A binder to this site on DNA-directed RNA polymerase subunit RPC12/RpoP from Rhizobium had to accommodate very different chemistries side by side. The target's strands displayed arginines and a lysine near a loop aspartate, while its helices mixed greasy side chains with acidic ones. The structures and binding changes described here were all computed, and none was observed in an experiment.

The target sequence: MPEIHPFKRLRSWTLRTAQDQGQILVVRCDYCRVTYRYLPVDLLELCGDLTLDKVLDRFRCNRCGKKHYLNLKLHFPHGSEYGSLPVRRLKEVRTVAVPIWSEDVLR

The starting binder, a nanobody: QVQLVESGGGVVQPGRSLRLSCAASGSLDSFLSIGWYRQAPGKQRELVASISLQRGRINYADSVKGRFTISRDNSKNTMYLQMNSLKPEDTAVYYCYASDPGAGGDDDDDDYNYWGQGTQVTVSS

The two are predicted to dock like this:
């Protein structure tokens, strides 16, 4: 059966949809010609259940730092890829305090 | 599968224009991105201009912004690179590409990209 066109899924699918369909996210930087692979479960933890186009908007290329050359493809892993296909994993999320100041008068 | 054939290269004086064409043997609409790279002697291949078909976004390298324009004619399966105000630094072999990367592979996995043979552009006085 023909596969649904990848960019029609980008706006209609969410991270939850990708997870439920057993997909991984393959992110390619056209500038660097490098590919990164992510699991939906990790991105759900990082940014919640967004549509895939909005998820992609949060990425920067790890090599060049650019945002606008990134494209996303979904991939259903084959049995032989388990144990061998490299993926980036979310290890932890840290929160930093950012002070916000305003001007006032002495009281 | 698609075959890509570039044309329109040549030798021109600085400040002149050239238009490159890339004819595809089939539809380009299913690719994630299409566009142009170039490679000068002794340098790595660099992105010049791209159309993200997935995002509907056009990107240009900083060195060509304002001088080059990428476009396509959907009815002819053809994309174009209009190159204005050419400089000696633009001298390179220009390649068109269409990208549909797979899940795996390394940085040089050509199985995910289709490339033309290249067309020489030489800008010299």
């Amino acid at each position: 059966m023909p596969e649904i066109h990848p960019f029609k899924r980008l706006r209609s699918w969410t991270l939850r949809t990708a997870q439920d369909q057993g997909q991984i996210l393959v992110v390619r930087c056209d500038y660097c010609r490098v590919t990164y692979r992510y699991l939906p479960v990790d991105l759900l933890e990082l940014c919640g259940d967004l549509t895939l186009d909005k998820v992609l908007d949060r990425f920067r290329c790890n090599r060049c730092g650019k945002k606008h050359y990134l494209n996303l493809k979904l991939h259903f892993p084959h049995g032989s890829e388990y144990g061998s296909l490299p993926v980036r994993r979310l290890k932890e999320v840290r929160t930093v305090a950012v002070p916000i100041w305003s001007e006032d008068v002495l009281r | 599968q698609v075959q890509l054939v570039e044309s329109g290269g040549g030798v021109v004086q600085p400040g002149r224009s050239l238009r490159l064409s890339c004819a595809a043997s089939g539809s380009l609409d299913s690719f994630l991105s299409i566009g142009w790279y170039r490679q000068a002697p002794g340098k790595q291949r660099e992105l010049v201009a791209s159309i993200s078909l997935q995002r509907g976004r056009i990107n240009y390298a900083d060195s060509v912004k304002g001088r080059f324009t990428i476009s396509r004619d959907n009815s002819k399966n053809t994309m174009y690179l209009q190159m204005n105000s050419l400089k000696p630094e633009d001298t390179a072999v220009y390649y068109c590409y269409a990208s549909d990367p797979g899940a795996g592979g390394d940085d040089d996995d050509d199985d995910y990209n289709y490339w033309g043979q290249g067309t020489q552009v030489t800008v010299s006085s």

Residues were numbered sequentially along each chain, without an antibody numbering scheme. Every edit was made in the binder, and each design was compared with the parent sequence, the best one up to that point.

The first design, Q54W with G102E, was predicted to bind worse. In CDR2, Q54 had rested against target F7, L10, N71 and L72 and hydrogen bonded to the L72 backbone, while G102 in CDR3 only grazed target V26 and K73. Both replacements added bulk, but the variant had no reliable pose to show which mattered.

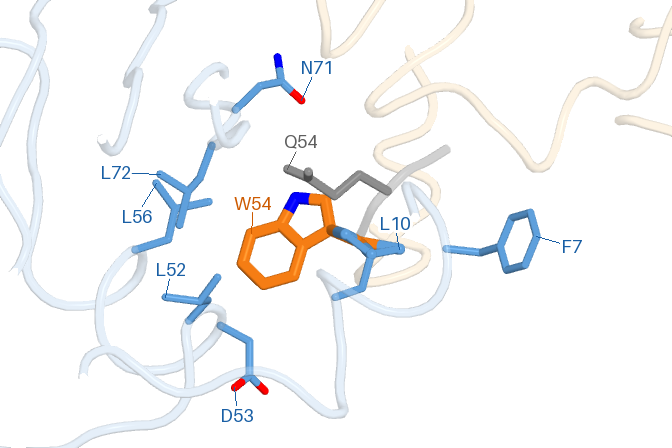
Q54W near target F7, L10, N71 and L72, with the old side chain in gray, the new one in orange and target residues in blue. The close-ups each come from a single predicted structure, whose polar contacts are dashed; the text goes by what most predictions agree on, which may be fewer bonds.

S52Y was predicted to diminish binding. This CDR2 serine had hydrogen bonded to target N71. Tyrosine also has a hydroxyl, but holds it beyond a large ring, so it may not have fitted. Its placement remained uncertain.

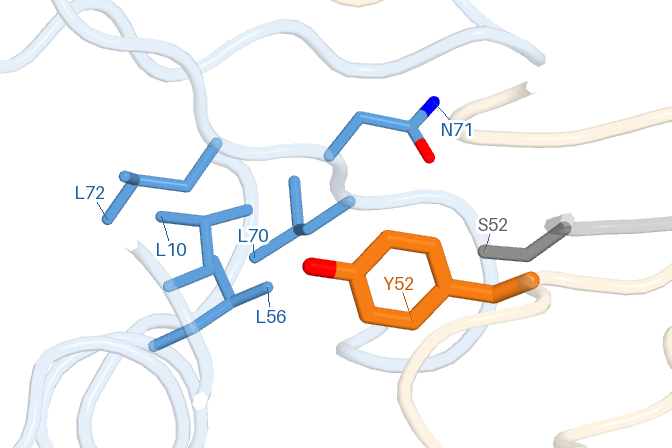
S52Y beside target L70, N71 and L72.

Together, L53F, P101I and G102S were predicted to bind worse. L53 in CDR2 had only brushed target F7, whereas P101 in CDR3 lay on target R28 and made a backbone hydrogen bond to K73. Without a dependable pose, no edit could be singled out.

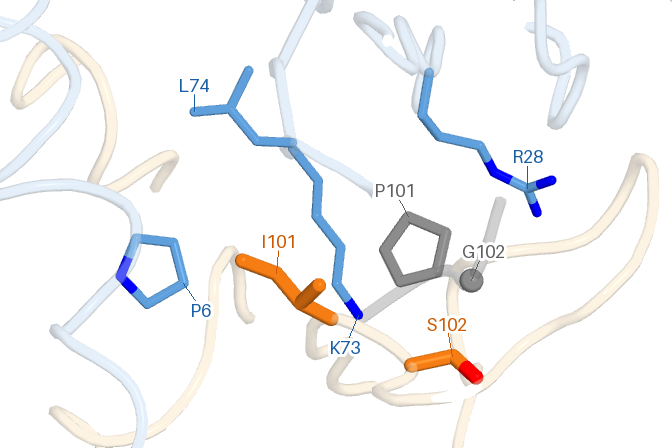
P101I and G102S laid onto the parent's pose, near target R28 and K73.

The combination of R55Y, R57N and G102D was also predicted to diminish binding. In CDR2, R55 had formed a salt bridge with target D57 and leaned on L56, and R57 had hydrogen bonded to target H68. Tyrosine cannot supply that charge and asparagine has less reach, though the model settled on no pose to support either explanation.

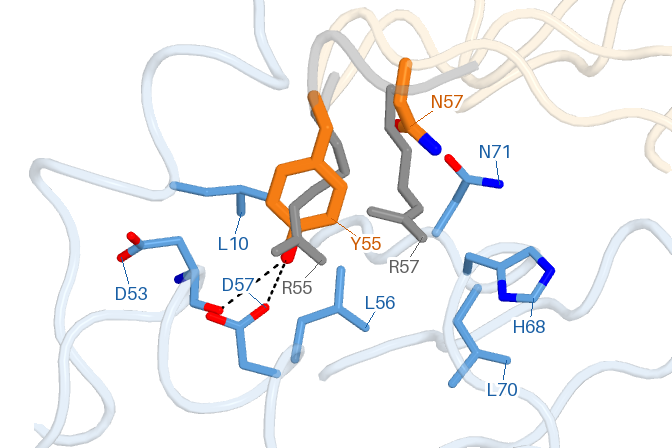
R55Y and R57N near target L56, D57 and H68.

S99D, P101I and N113E, all in CDR3, were predicted to boost binding. S99 and N113 had hardly engaged the target, but D99 and E113 both formed salt bridges with target R28 and R33. I101 kept the backbone hydrogen bond to target K73 and packed against K73 as well as R28. Binder R45 also ceased to sit near the like charge of target R33. Pairing the arginines plausibly outweighed placing D99 close to target D30, although the edits shared the credit. All three entered the parent sequence.

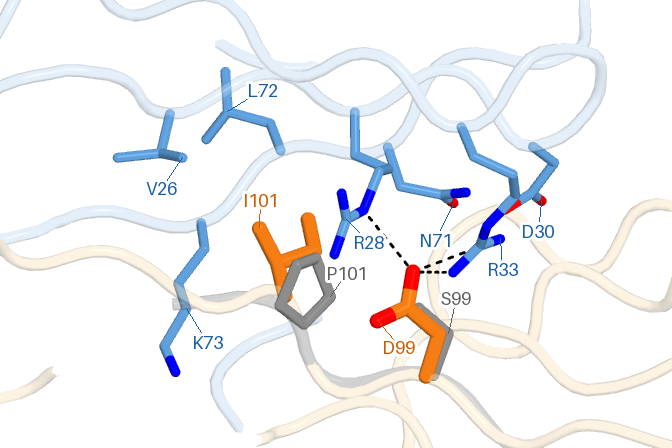
P101I and S99D near target R28, D30, R33 and K73.

A design carrying S52A, L53E and R57K was predicted to bind far worse. Alanine lacks the hydroxyl that had bonded to target N71, glutamate put a charge near target F7, and lysine might not reproduce arginine's bond to target H68. These remained conjectures, since no convincing complex emerged.

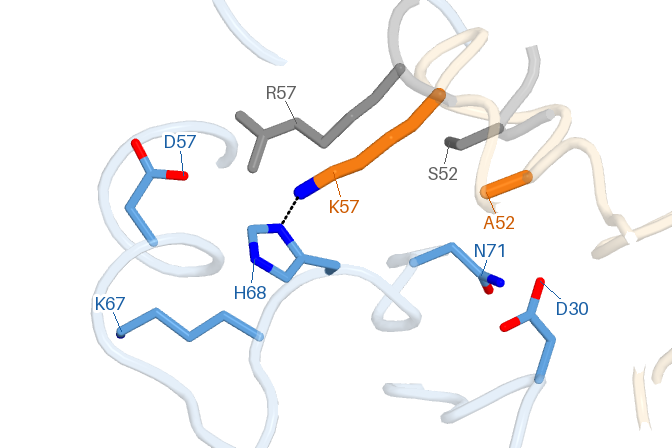
R57K and S52A near target H68 and N71.

On its own, D99Q was predicted to diminish binding. Glutamine hydrogen bonded to target R28 and D30 and removed the repulsion from D30, but gave up the salt bridges to R28 and R33. This suggested that the negative charge was worth more than a neutral hydrogen bonder here.

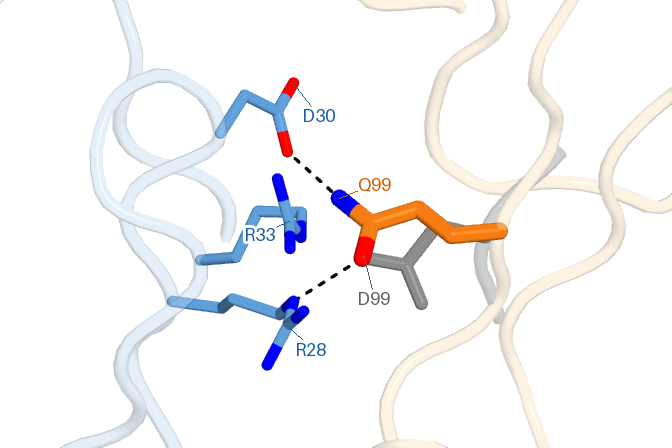
D99Q among target R28, D30 and R33.

With S52R, the nanobody was predicted to bind far worse. A long, charged side chain replaced the serine that had bonded to target N71, and no trustworthy pose was found. Taken with the tyrosine result, this implied little room at position 52.

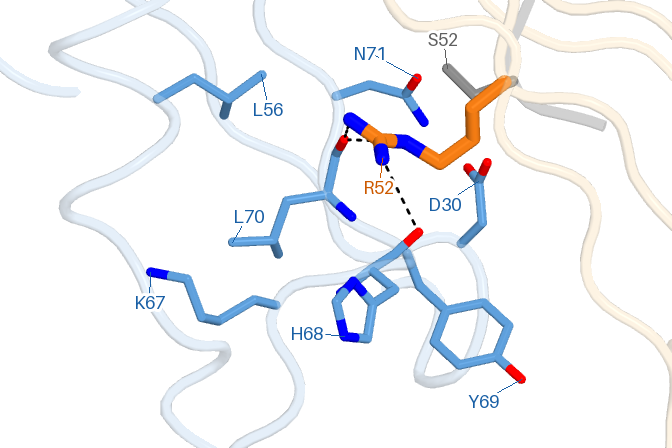
S52R near target H68, Y69, L70 and N71.

A103P in CDR3 was predicted to boost binding. Like alanine, proline packed against target H75 and made a backbone hydrogen bond to target R37. The gains lay elsewhere: binder L32 met target K73, the D100 backbone bonded to K73, and framework Y37 bonded to target R33. Proline restricts backbone rotation and may have steadied a favorable loop shape. The parent sequence took this edit.

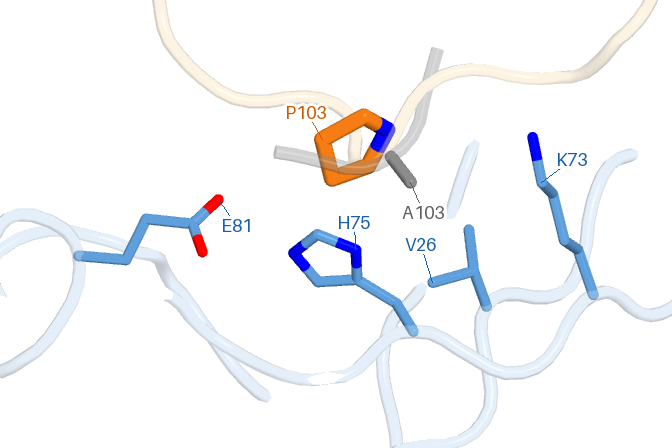
A103P near target V26, K73, H75 and E81.

The pair L32M and Q54D was predicted to bind worse. In CDR1, methionine kept leucine's contact with target K73 but traded F7 for P6. The shorter aspartate at 54 still touched target L10 but lost N71 and L72, including the backbone hydrogen bond. Neighboring binder R55 also left target L56. Lost reach at 54 was a plausible cause, though it was not isolated.

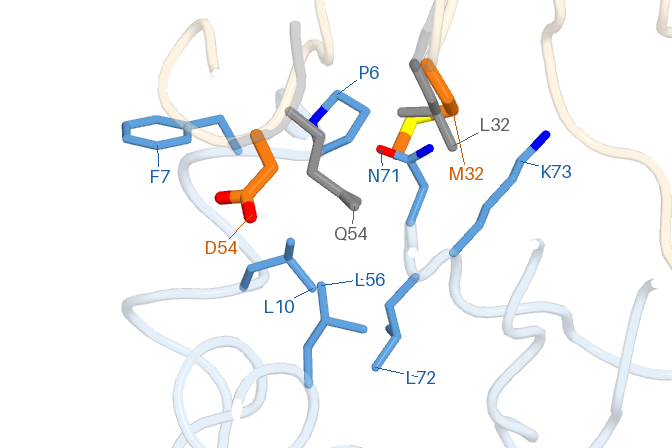
Q54D and L32M near target P6, F7, L10, L72 and K73.

Q54Y with P103L was predicted to diminish binding sharply. It replaced both the glutamine bonded to the target's L72 backbone and the proline resting on target H75. Crowding or a looser CDR3 could have been responsible, but the pose was too uncertain to tell.

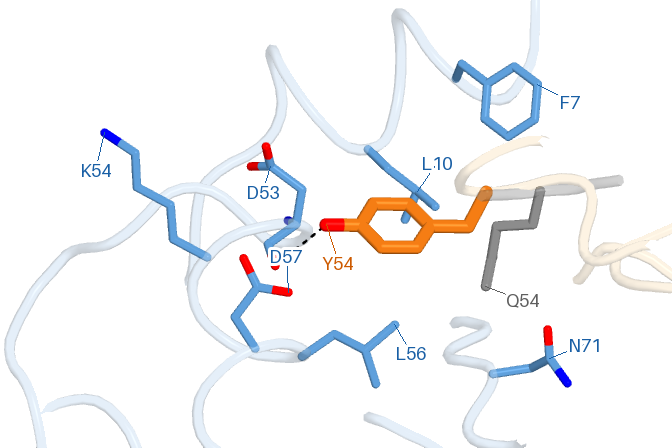
Q54Y near target F7, L10, L56 and N71.

The CDR1 edits D29S and L32I gave a design predicted to bind better. D29 had only skimmed target F7, and serine made no lasting contact. Isoleucine packed on target N71 and K73 where leucine had met F7 and K73, and binder I101 gained target V26. Snugger packing on the strands may have offset the hydrogen bonds lost from binder Y37 and Y60. Both edits were carried forward, their separate effects unknown.

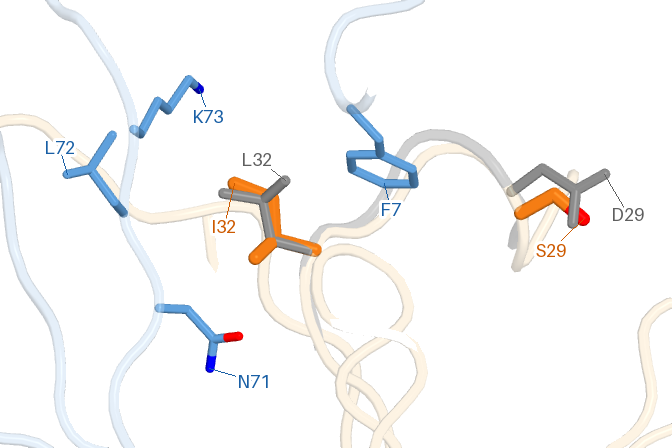
L32I and D29S near target F7, N71 and K73.

Q54F was predicted to bind worse. The ring retained target F7, L10 and L72 and reached R11, D53 and L56, but lost N71 and the hydrogen bond to the L72 backbone. Wider packing apparently did not compensate for losing a well-placed amide.

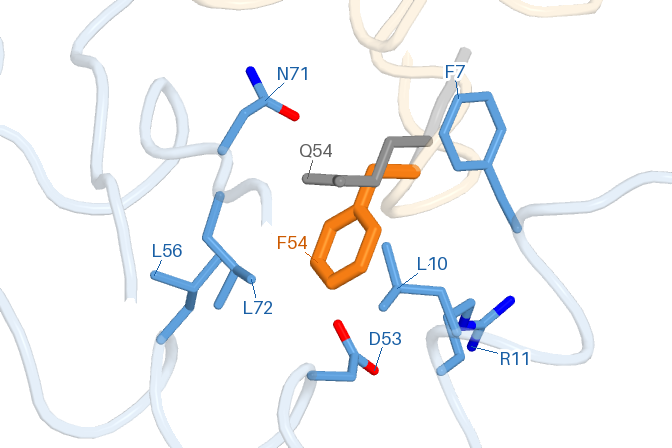
Q54F among target F7, L10, R11, D53, L56 and L72.

D99T and I101L were predicted to diminish binding greatly. Threonine could not maintain the salt bridges to target R28 and R33. Leucine left target V26, R28 and N71, lying on P6 and K73 instead. The binder shifted, and its D100 lost the salt bridge to target K73. Lost charge and altered branching could both have contributed.

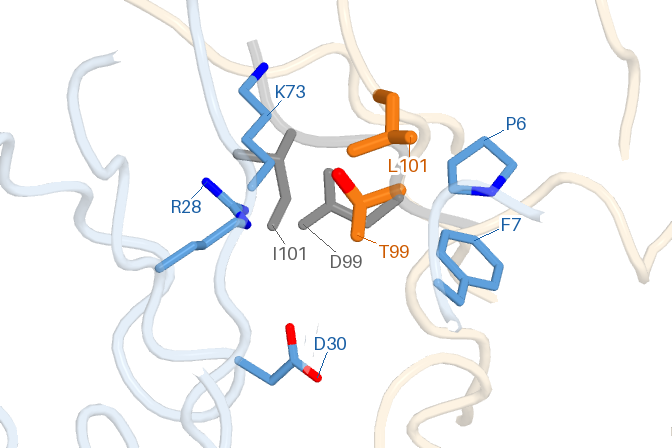
I101L and D99T near target P6, R28, D30 and K73, with the old binder laid onto the new pose.

The design combining R55M, D99Q and G104Y was predicted to bind far worse. It removed the charges that had paired with target D57, R28 and R33, and put a ring where a CDR3 glycine had just brushed target R37 and L85. No credible pose resulted, and only D99Q had been examined alone.

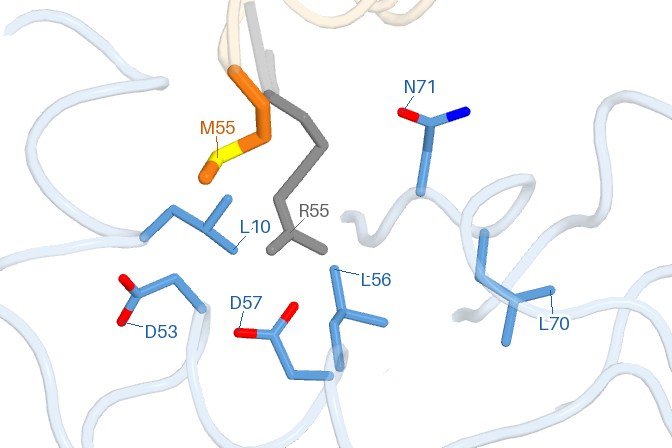
R55M laid onto the parent's pose, near target D53, L56 and D57.

L53K with G104F was likewise predicted to bind far worse. Lysine still lay against target F7, while phenylalanine packed on target W13, K73 and L74 in a displaced pose. The salt bridges from binder D99 to target R33 and from binder D100 to target K73 disappeared. The new packing seemed a poor exchange for them.

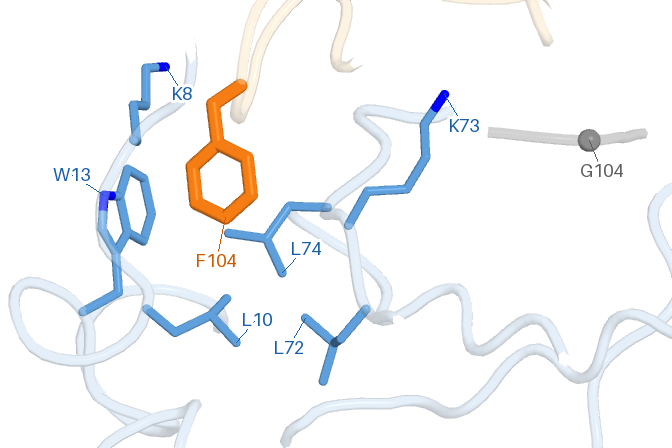
G104F near target W13, K73 and L74, with the old binder laid onto the new pose.

A large drop in binding was predicted for I101T with Y112F. Isoleucine had spanned target V26, R28, N71 and K73, whereas the smaller, polar threonine held no steady contact. CDR3 position 112 only grazed target K73 with either ring. The pose moved, separating binder D100 from target K73 and binder D99 from target R33. Lost packing at 101 was the likelier cause, though it was not tested separately.

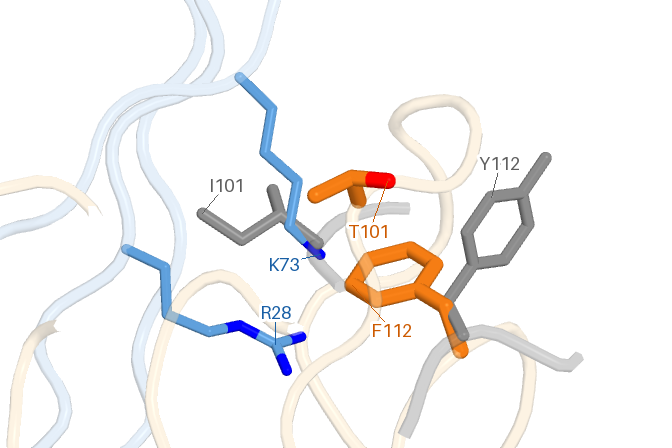
I101T and Y112F near target R28 and K73, with the old binder laid onto the new pose.

Y97V was predicted to diminish binding. Tyrosine, at the base of CDR3, had lain against target R33, which valine scarcely reached. As the binder shifted, D100 lost its salt bridge to target K73 and I101 left target V26 and R28. The ring may therefore have helped position the whole loop.

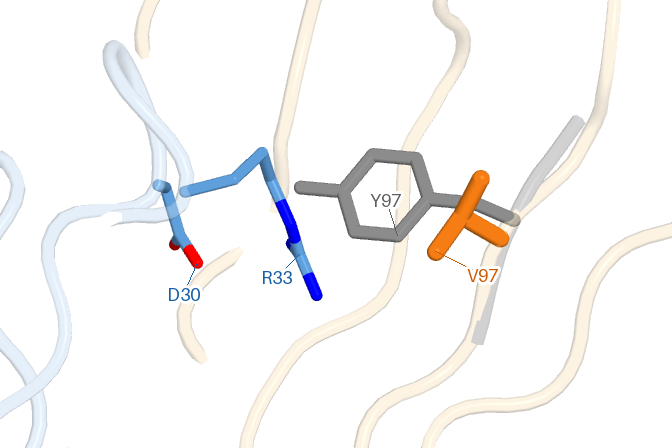
Y97V near target D30 and R33.

The best design overall carried D29S, L32I, S99D, P101I, A103P and N113E. It was predicted to bind far better than the starting nanobody, with a confidently modelled interface.

Its sequence: QVQLVESGGGVVQPGRSLRLSCAASGSLSSFISIGWYRQAPGKQRELVASISLQRGRINYADSVKGRFTISRDNSKNTMYLQMNSLKPEDTAVYYCYADDIGPGGDDDDDDYEYWGQGTQVTVSS

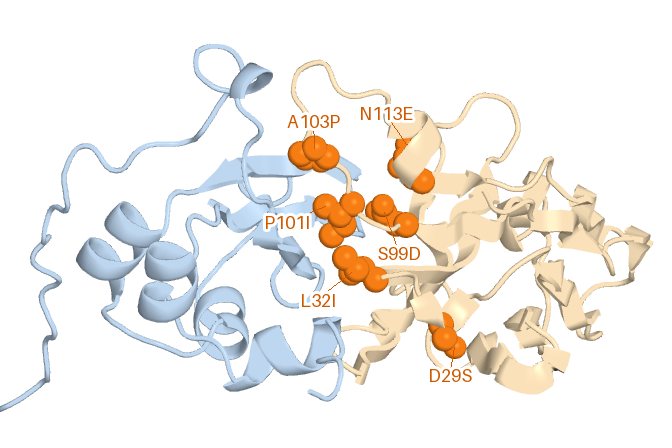
The final complex, with the target in pale blue, the binder in pale orange and side chains that differ from the start as orange spheres.

For this target, the predictions favored a CDR3 with acidic side chains at 99 and 113 facing target R28 and R33, and D100 paired with target K73. They favored isoleucines at binder positions 32 and 101 against the strands, proline at 103 beside target H75, and tyrosine at 97 on target R33. In CDR2, they favored keeping a small serine at 52 for target N71, glutamine at 54 for the target's L72 backbone, and arginines at 55 and 57 for target D57 and H68, although those arginines were never changed alone.

The predictions argued against bulky side chains at 52, an aromatic ring at 54 and loss of the charge at 99. Replacing G102 or G104 also fared poorly, but always alongside other edits. Added contact area tended not to pay when it came at the expense of a salt bridge or a well-placed hydrogen bond.